Q: The target is 40S ribosomal protein S15 from Microsporidia, with this sequence: MQASETTKRRTFKKFTYQGVDLDDLKTMPLCNLKALLPSALRRHINRGFSEEEYTLIKQCERNEPDIKTKCRNMMILPVMIGQVVGVHNGCNFVEIDVKPEMIGRRFKDLVPTKTSKAHGRPGVGATSSSKFVPLK

The starting design is a 65-residue minibinder: SKREERRALHRRIAMSFGRFFVEMGREEARRARERGEEPEMSEREIRENGREMYYEILEILNANQ

Modelled complex:
Amino acid sequence: MQASETTKRRTFKKFTYQGVDLDDLKTMPLCNLKALLPSALRRHINRGFSEEEYTLIKQCERNEPDIKTKCRNMMILPVMIGQVVGVHNGCNFVEIDVKPEMIGRRFKDLVPTKTSKAHGRPGVGATSSSKFVPLK
Amino acid sequence: SKREERRALHRRIAMSFGRFFVEMGREEARRARERGEEPEMSEREIRENGREMYYEILEILNANQ
Repeated sequence: MQASETTKRRTFKKFTYQGVDLDDLKTMPLCNLKALLPSALRRHINRGFSEEEYTLIKQCERNEPDIKTKCRNMMILPVMIGQVVGVHNGCNFVEIDVKPEMIGRRFKDLVPTKTSKAHGRPGVGATSSSKFVPLK
Repeated sequence: SKREERRALHRRIAMSFGRFFVEMGREEARRARERGEEPEMSEREIRENGREMYYEILEILNANQ
């Protein structure tokens, strides 16, 4: 039985311990984000957006289907929230559903370059890394 | 013209940053009220934050014209 169709991206459950969302307790306040975004944009746009970057922005604005880009260094902007952007990893386009917590990052930070050994388990201890280990 | 089109696009980009901050501020205010707490920012402060972000981003975008 083949059930390879994944029409929705399941959002990973937020890790909550003690009944409180740790990201809400430890996430930077809005004032920190306000300081960080202009600086990140300034660093990214040192020479202005490229034509490919402008094209990506316009596609996101228009809610175009099947958005694909090779602009891996593109900063993720608020205009892109809610769009699914296919980002090239060297081999294929990986679809990223843009969420508010991604703003200010770059697409390459979410889509590593792909090699031929991308499947299989990581080295020993991969399952233990799924537990919280605050001290190590 | 292409220059005018880019200026219009820059305004729309900057507006999306402003809206993002307003939405985030309103979400935080809503969650505070759900907990029975006073929000840290009033609606007026939330909108001011969004306007400040808009102008700052627009200035950055237009400085590279």

Where does it sit?

A: Its two helices cover a largely hydrophobic patch of the target that includes Leu30, Leu33, Leu37, Pro38, Leu41, Pro78 and Val79, bordered by the charged Lys34, Arg42, Glu51, Lys58 and Glu61. All structures and outcomes here are computed, not measured, with each effect coming from a comparison of predicted interfaces. Mutations are always in the binder, and each mutant is judged against the template, the best design so far.

Q: What does Phe21→Tyr do?

A: It ranks higher and becomes the template. Phe21, on the first helix, lies against the target's Leu30, Leu33, Lys34 and Leu37. Tyrosine keeps the first three and adds a hydrogen bond to the Leu30 backbone, while the binder's Phe20 and Met53 pick up Leu37. The hydroxyl probably helps by anchoring a ring that still covers hydrophobic surface.

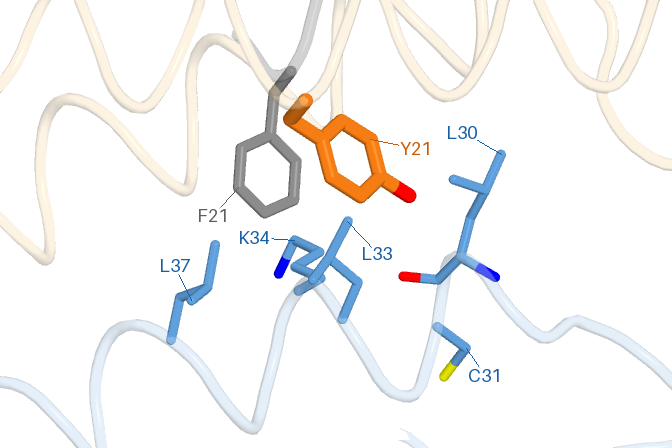
Phe21→Tyr beside target Leu30, Leu33, Lys34 and Leu37, with the old side chain gray, the new one orange and target residues blue. In every panel, a dashed line is a polar contact in that particular model; only those that persist from model to model count as bonds in the text.

Q: And Tyr21→Phe + Glu40→Phe + Glu52→Met?

A: This mutant ranks about level, so the template stays. Position 21 gives up its hydrogen bond, and position 52, on the second helix, loses its salt bridge to the target's Lys34. In the loop, where Glu40 has no lasting contact, Phe40 reaches the target's Thr27, Leu30 and Cys31. The gain may offset the losses.

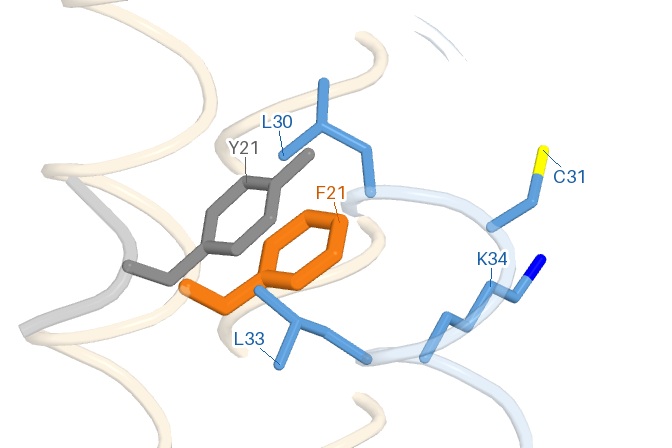
Tyr21→Phe with target Leu30, Cys31, Leu33 and Lys34.

Q: How does Ser16→Tyr fare?

A: It ranks lower. Ser16, on the first helix, fits against the target's Pro78 and Val79 and hydrogen-bonds to the Val79 backbone. Tyrosine bonds to the target's Glu61 instead, loses Pro78, and the binder shifts. The spot seems to suit a small side chain that lets the helix come close.

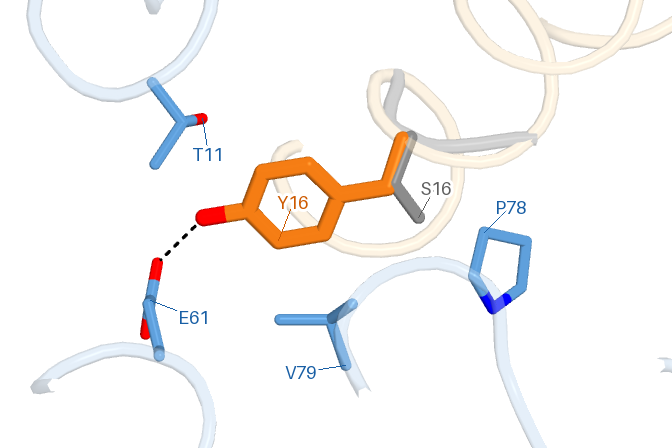
Ser16→Tyr near target Glu61, Pro78 and Val79, with the old binder overlaid on the new pose.

Q: What about Phe17→His?

A: The mutant ranks far lower, and its placement is uncertain. In the template, Phe17 extends from the first helix among the target's Leu37, Met75, Leu77 and Pro78. A smaller, more polar ring is probably a poor match for such oily surroundings.

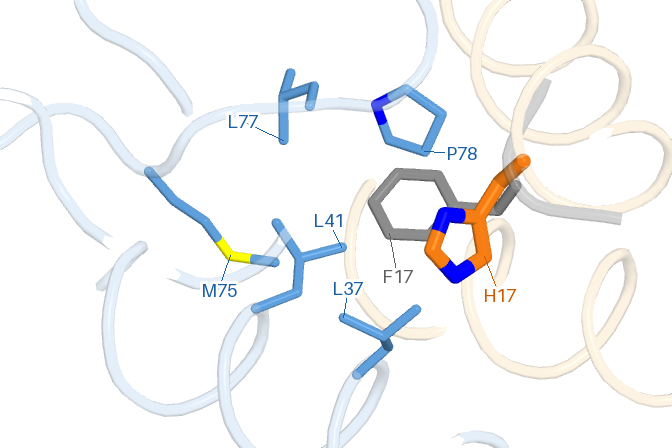
Phe17→His overlaid on the earlier pose, with target Leu37, Met75, Leu77 and Pro78.

Q: Suppose Ser16→Trp + Phe20→Val + Asn49→Trp go in together?

A: The design ranks far lower, with no reliable position on the target. Tryptophan may crowd the space Ser16 occupies, and valine is small for the surface Phe20 covers: the target's Leu33, Leu37, Pro78, Ile81, Pro100 and Ile103. Trp49 also adds bulk where asparagine meets the target's Lys34. Their effects cannot be separated.

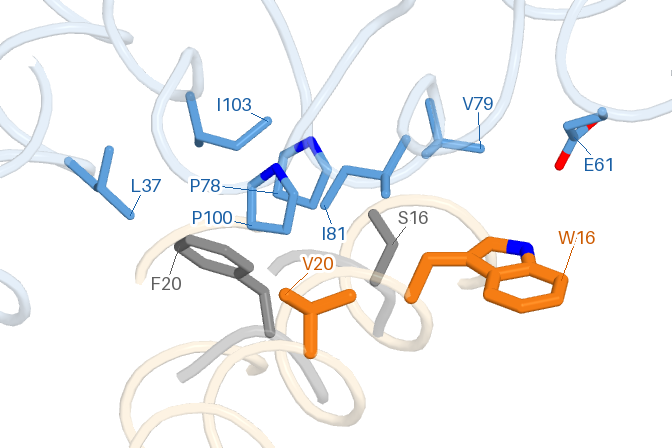
Phe20→Val and Ser16→Trp overlaid on the earlier pose, with target Pro78, Val79, Ile81, Pro100 and Ile103.

Q: What happens with Ile60→Glu?

A: It ranks far lower. Ile60, on the second helix, rests against the target's Pro38, Leu41, Arg42 and Ile45. Glutamate forms a salt bridge with Arg42 but lets go of Pro38 and Leu41. The charge pair apparently cannot repay the lost hydrophobic contact.

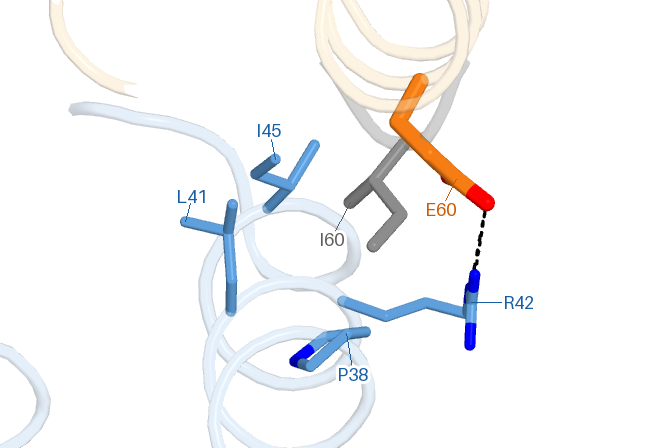
Ile60→Glu with target Pro38, Leu41, Arg42 and Ile45.

Q: And Arg6→Tyr + Met41→Ile + Ile60→Met?

A: These three together rank far lower. On the first helix, Tyr6 stays against the target's Tyr54 but lacks arginine's salt bridge to Glu51. The binder's loop residue 41 loses the target's Leu30, Met60 keeps only Arg42, and the pose moves. Methionine is hydrophobic, so shape may also matter at 60, though any of these losses could contribute.

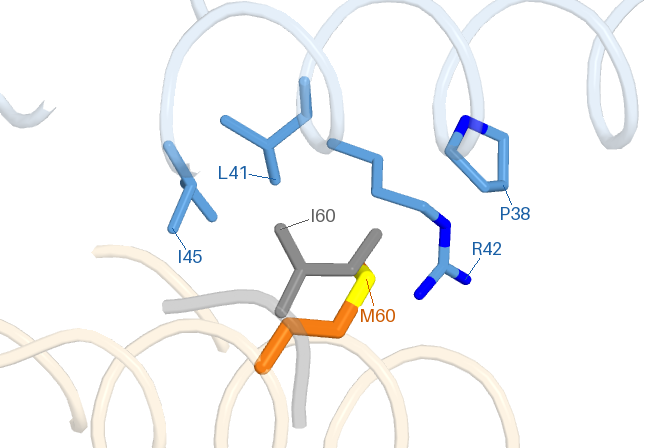
Ile60→Met with target Pro38, Leu41, Arg42 and Ile45.

Q: Where does Ser16→Glu + Glu52→Leu + Met53→Arg land?

A: It ranks far below the template, and the prediction cannot settle on a pose. Leu52 cannot form the salt bridge to the target's Lys34, and Arg53 brings a positive charge where methionine touches that lysine and Leu37. Glu16 puts a longer, charged side chain in serine's place. Each is a plausible cost.

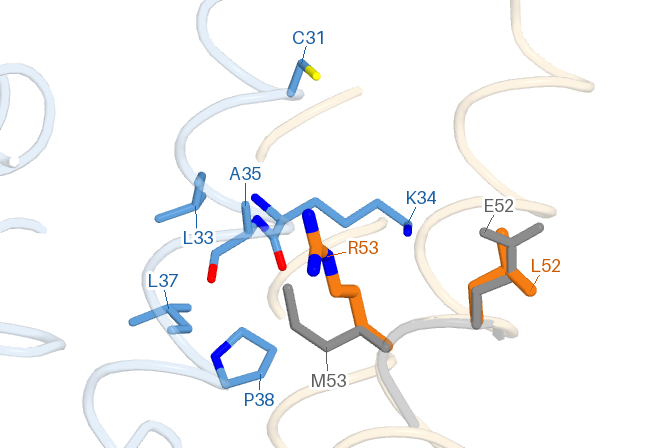
Met53→Arg and Glu52→Leu overlaid on the earlier pose, with target Lys34, Leu37 and Pro38.

Q: What comes of Arg6→Phe + Phe20→Val + Glu40→Thr?

A: The result ranks far lower. Phe6 keeps the target's Tyr54 but cannot pair with Glu51. Val20 retains the target's Pro78, Ile81 and Ile103 while losing Leu33, Leu37 and Pro100, and Thr40, like the glutamate it replaces, makes no stable contact. The binder's Ser16 also loses its hydrogen bond. Shrinking residue 20 is a likely cost, though not an isolated one.

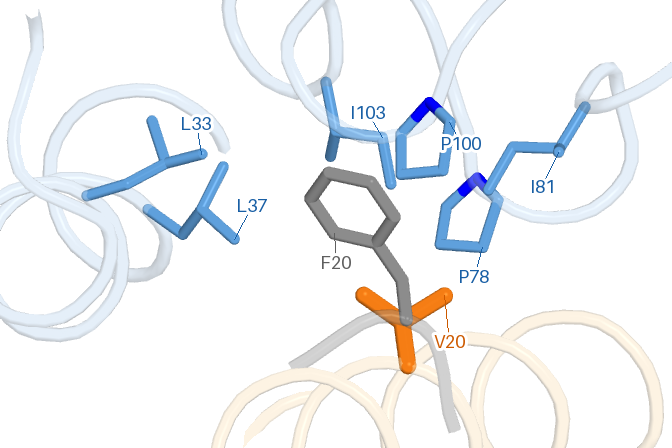
Phe20→Val with target Leu33, Leu37, Pro78, Ile81, Pro100 and Ile103.

Q: How about Arg6→Lys + Met53→Lys + Ile60→Tyr?

A: That combination ranks far lower and has no dependable pose. Lys6 preserves the positive charge facing the target's Glu51. Lys53, however, sets a like charge near the target's Lys34, and Tyr60 may be too large for isoleucine's niche by Pro38 and Leu41. These explanations remain guesses.

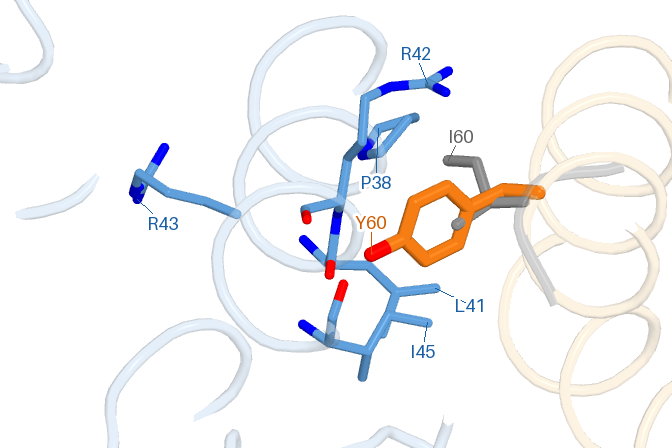
Ile60→Tyr overlaid on the earlier pose, with target Pro38, Leu41, Arg42 and Ile45.

Q: What does His10→Gly do?

A: It ranks far lower. His10, on the first helix, both leans on the target's Tyr54 and hydrogen-bonds to it. Glycine does neither, and the binder's Phe17 also loses the target's Leu37 and Met75. Glycine tends to destabilize helices, which may add to the cost of removing the ring.

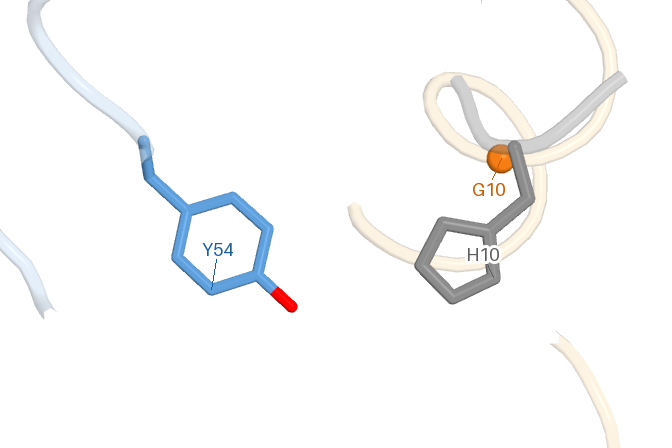
His10→Gly with target Tyr54.

Q: And Ile13→Leu + Ser16→Glu + Ile60→Ala?

A: This mutant ranks far lower. Leu13, on the first helix, keeps the target's Ile57 and adds Val79. But Glu16 loses Pro78 and the bond to the Val79 backbone, and Ala60 only grazes the target's Ile45. The losses at 16 and 60 look more responsible than the modest swap at 13.

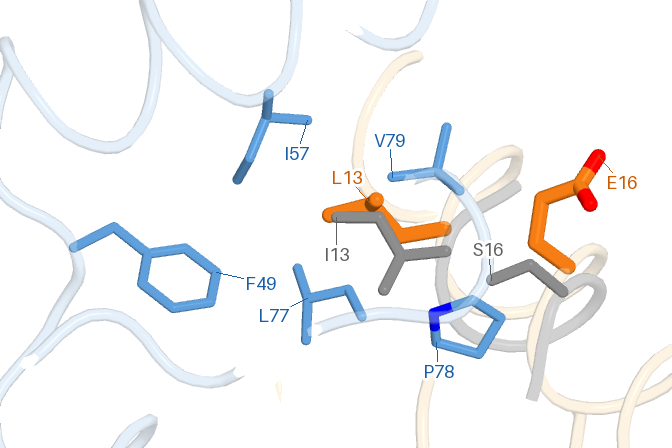
Ile13→Leu and Ser16→Glu with target Ile57, Leu77, Pro78 and Val79.

Q: How does Leu61→Arg compare?

A: It ranks far lower. Near the end of the second helix, Leu61 sits against the target's Leu41 and Phe49. Arginine finds no lasting partner, the binder shifts, and its His10 comes away from the target's Tyr54. A long, charged side chain seems ill suited to this hydrophobic spot.

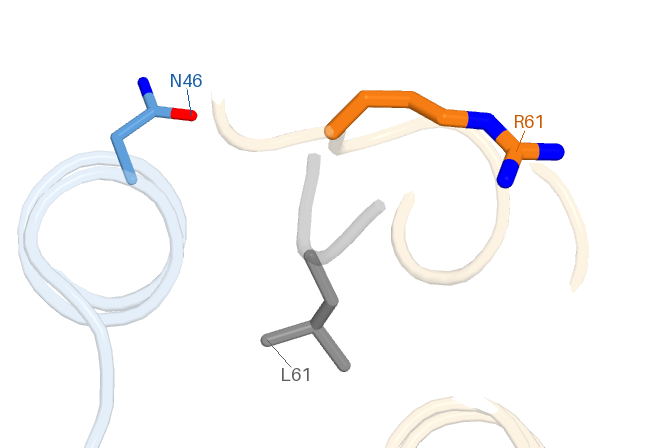
Leu61→Arg near target Asn46, with the old binder overlaid on the new pose.

Q: And Leu61→Phe?

A: Phenylalanine ranks lower than leucine. It keeps the target's Phe49 but trades Leu41 for Ile45, and on the other helix Ser16 loses its hydrogen bond to the target's Val79. Hydrophobicity alone appears insufficient, and the larger ring may disturb how both helices sit.

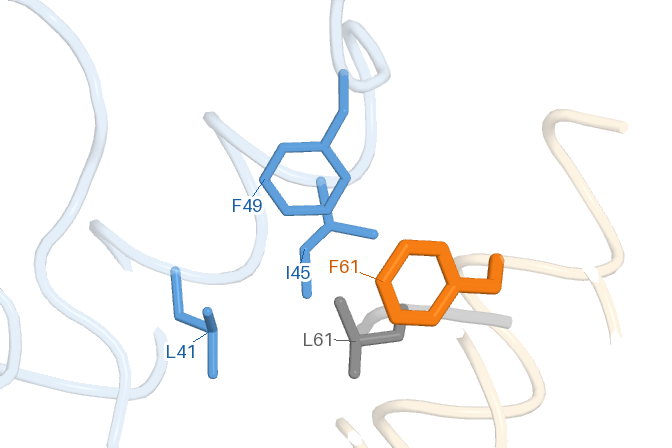
Leu61→Phe with target Leu41, Ile45 and Phe49.

Q: What about Phe20→Tyr + Glu23→Asp + Met41→Leu?

A: The mutant ranks higher, and all three mutations carry into the new template. Tyr20 loses the target's Leu33 but keeps Leu37, Pro78, Ile81, Pro100 and Ile103, and adds a hydrogen bond to the Pro100 backbone. Residue 23 has no persistent contact either way, and the binder's Leu41 touches the target's Leu30 as methionine does. The new bond is the likeliest benefit, but no mutant tests it alone.

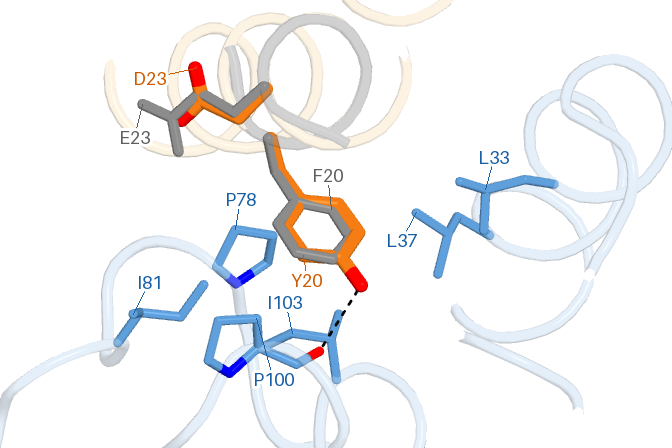
Phe20→Tyr and Glu23→Asp with target Leu37, Pro78, Ile81, Pro100 and Ile103.

Q: What is the effect of Lys2→Arg?

A: The rank is essentially unchanged, and the template keeps lysine. At the start of the first helix, either side chain forms a salt bridge with the target's Glu51, so the two appear interchangeable.

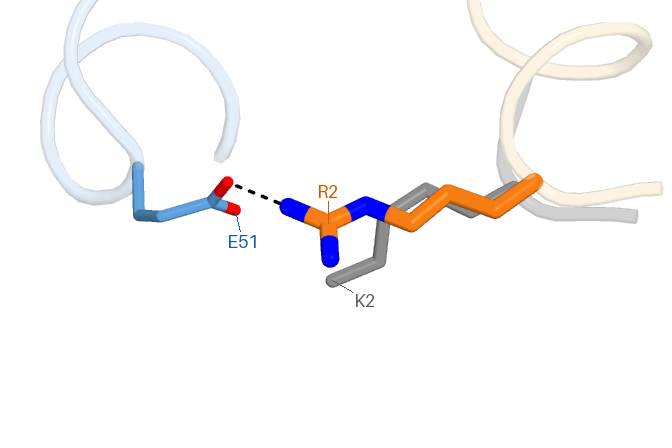
Lys2→Arg with target Glu51.

Q: And Lys2→Ser + Arg12→Met + Met24→Asp?

A: Together they rank far lower. Ser2 loses the salt bridge to the target's Glu51, and Met12 loses the one to Glu61, though it still touches that residue and gains Val79. Asp24 gives up methionine's contact with the target's Leu33 and only brushes Leu30. The pose shifts, and the binder's Glu40 loses the contacts it makes in this template with the target's Pro29 and Leu30. Lost charge pairs and a new charge beside leucines may all contribute.

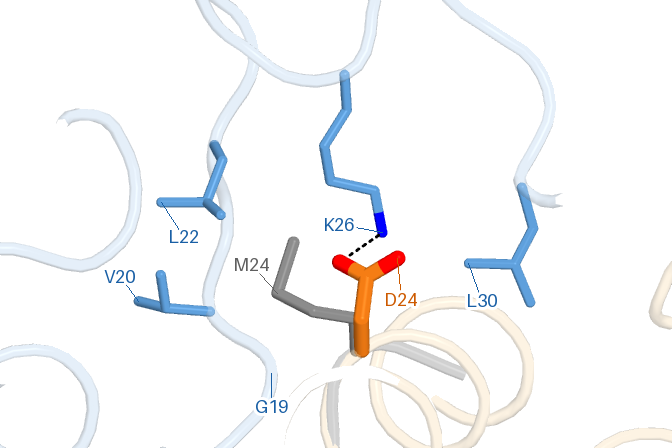
Met24→Asp near target Leu22, Lys26 and Leu30, with the old binder overlaid on the new pose.

Q: How does Met53→Leu + Leu61→Gln + Asn64→Met do?

A: It ranks lower. Leu53 keeps the target's Leu37 and trades Lys34 for Pro38, while Met64 meets Arg42 in place of Ile45. Gln61 makes only faint contact with the target's Leu41 and Phe49, and the binder's Ser16 loses its hydrogen bond. A poorer fit at 61 would agree with the other mutants there, but is not isolated here.

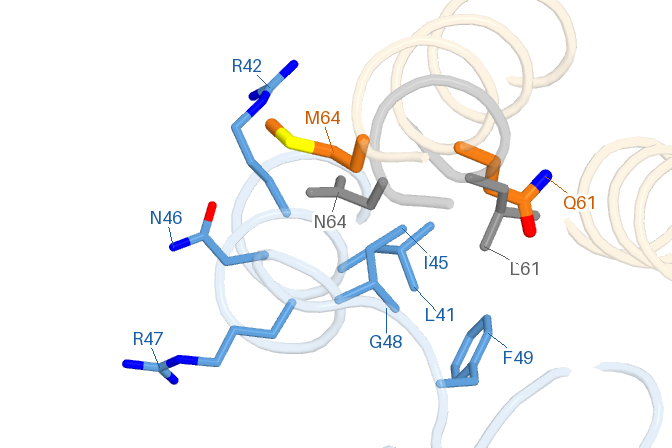
Asn64→Met and Leu61→Gln with target Leu41, Arg42, Ile45 and Phe49.

Q: Which design is best overall?

A: The one carrying Phe20→Tyr + Phe21→Tyr + Glu23→Asp + Met41→Leu. It ranks far higher than the start and has a confidently predicted interface, though whether it really binds is unknown. Its sequence is: SKREERRALHRRIAMSFGRYYVDMGREEARRARERGEEPELSEREIRENGREMYYEILEILNANQ

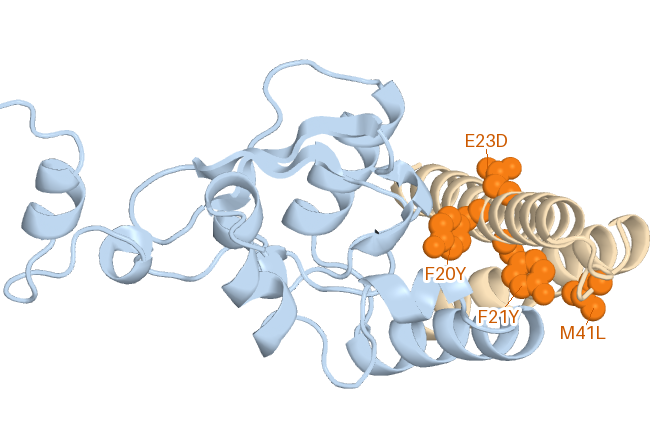
The final complex, with the target pale blue, the binder pale orange and side chains that differ from the start as orange spheres.

Q: What does this target want from a binder?

A: The predictions favor closely fitting hydrophobic side chains: Phe17 among the target's Leu37, Met75, Leu77 and Pro78, Ile60 against Pro38 and Leu41, and Leu61 against Leu41 and Phe49. They favor tyrosine at binder positions 20 and 21, covering hydrophobic surface while bonding to the target backbone at Pro100 and Leu30, with the more direct evidence at 21. Small Ser16 suits the target's Val79 backbone, and His10 suits its Tyr54.

Around the edge, lysine or arginine at binder position 2 pairs with the target's Glu51. Arg6, Arg12, Met24 and Met53 seem worth keeping, though they change only alongside other mutations. The predictions disfavor bulk at 16, glycine at 10, a polar ring at 17 and charge at 60 or 61, and probably also a small residue at 20 or a positive one at 53. Even a new salt bridge or hydrogen bond appears a poor trade when it displaces a snug hydrophobic contact.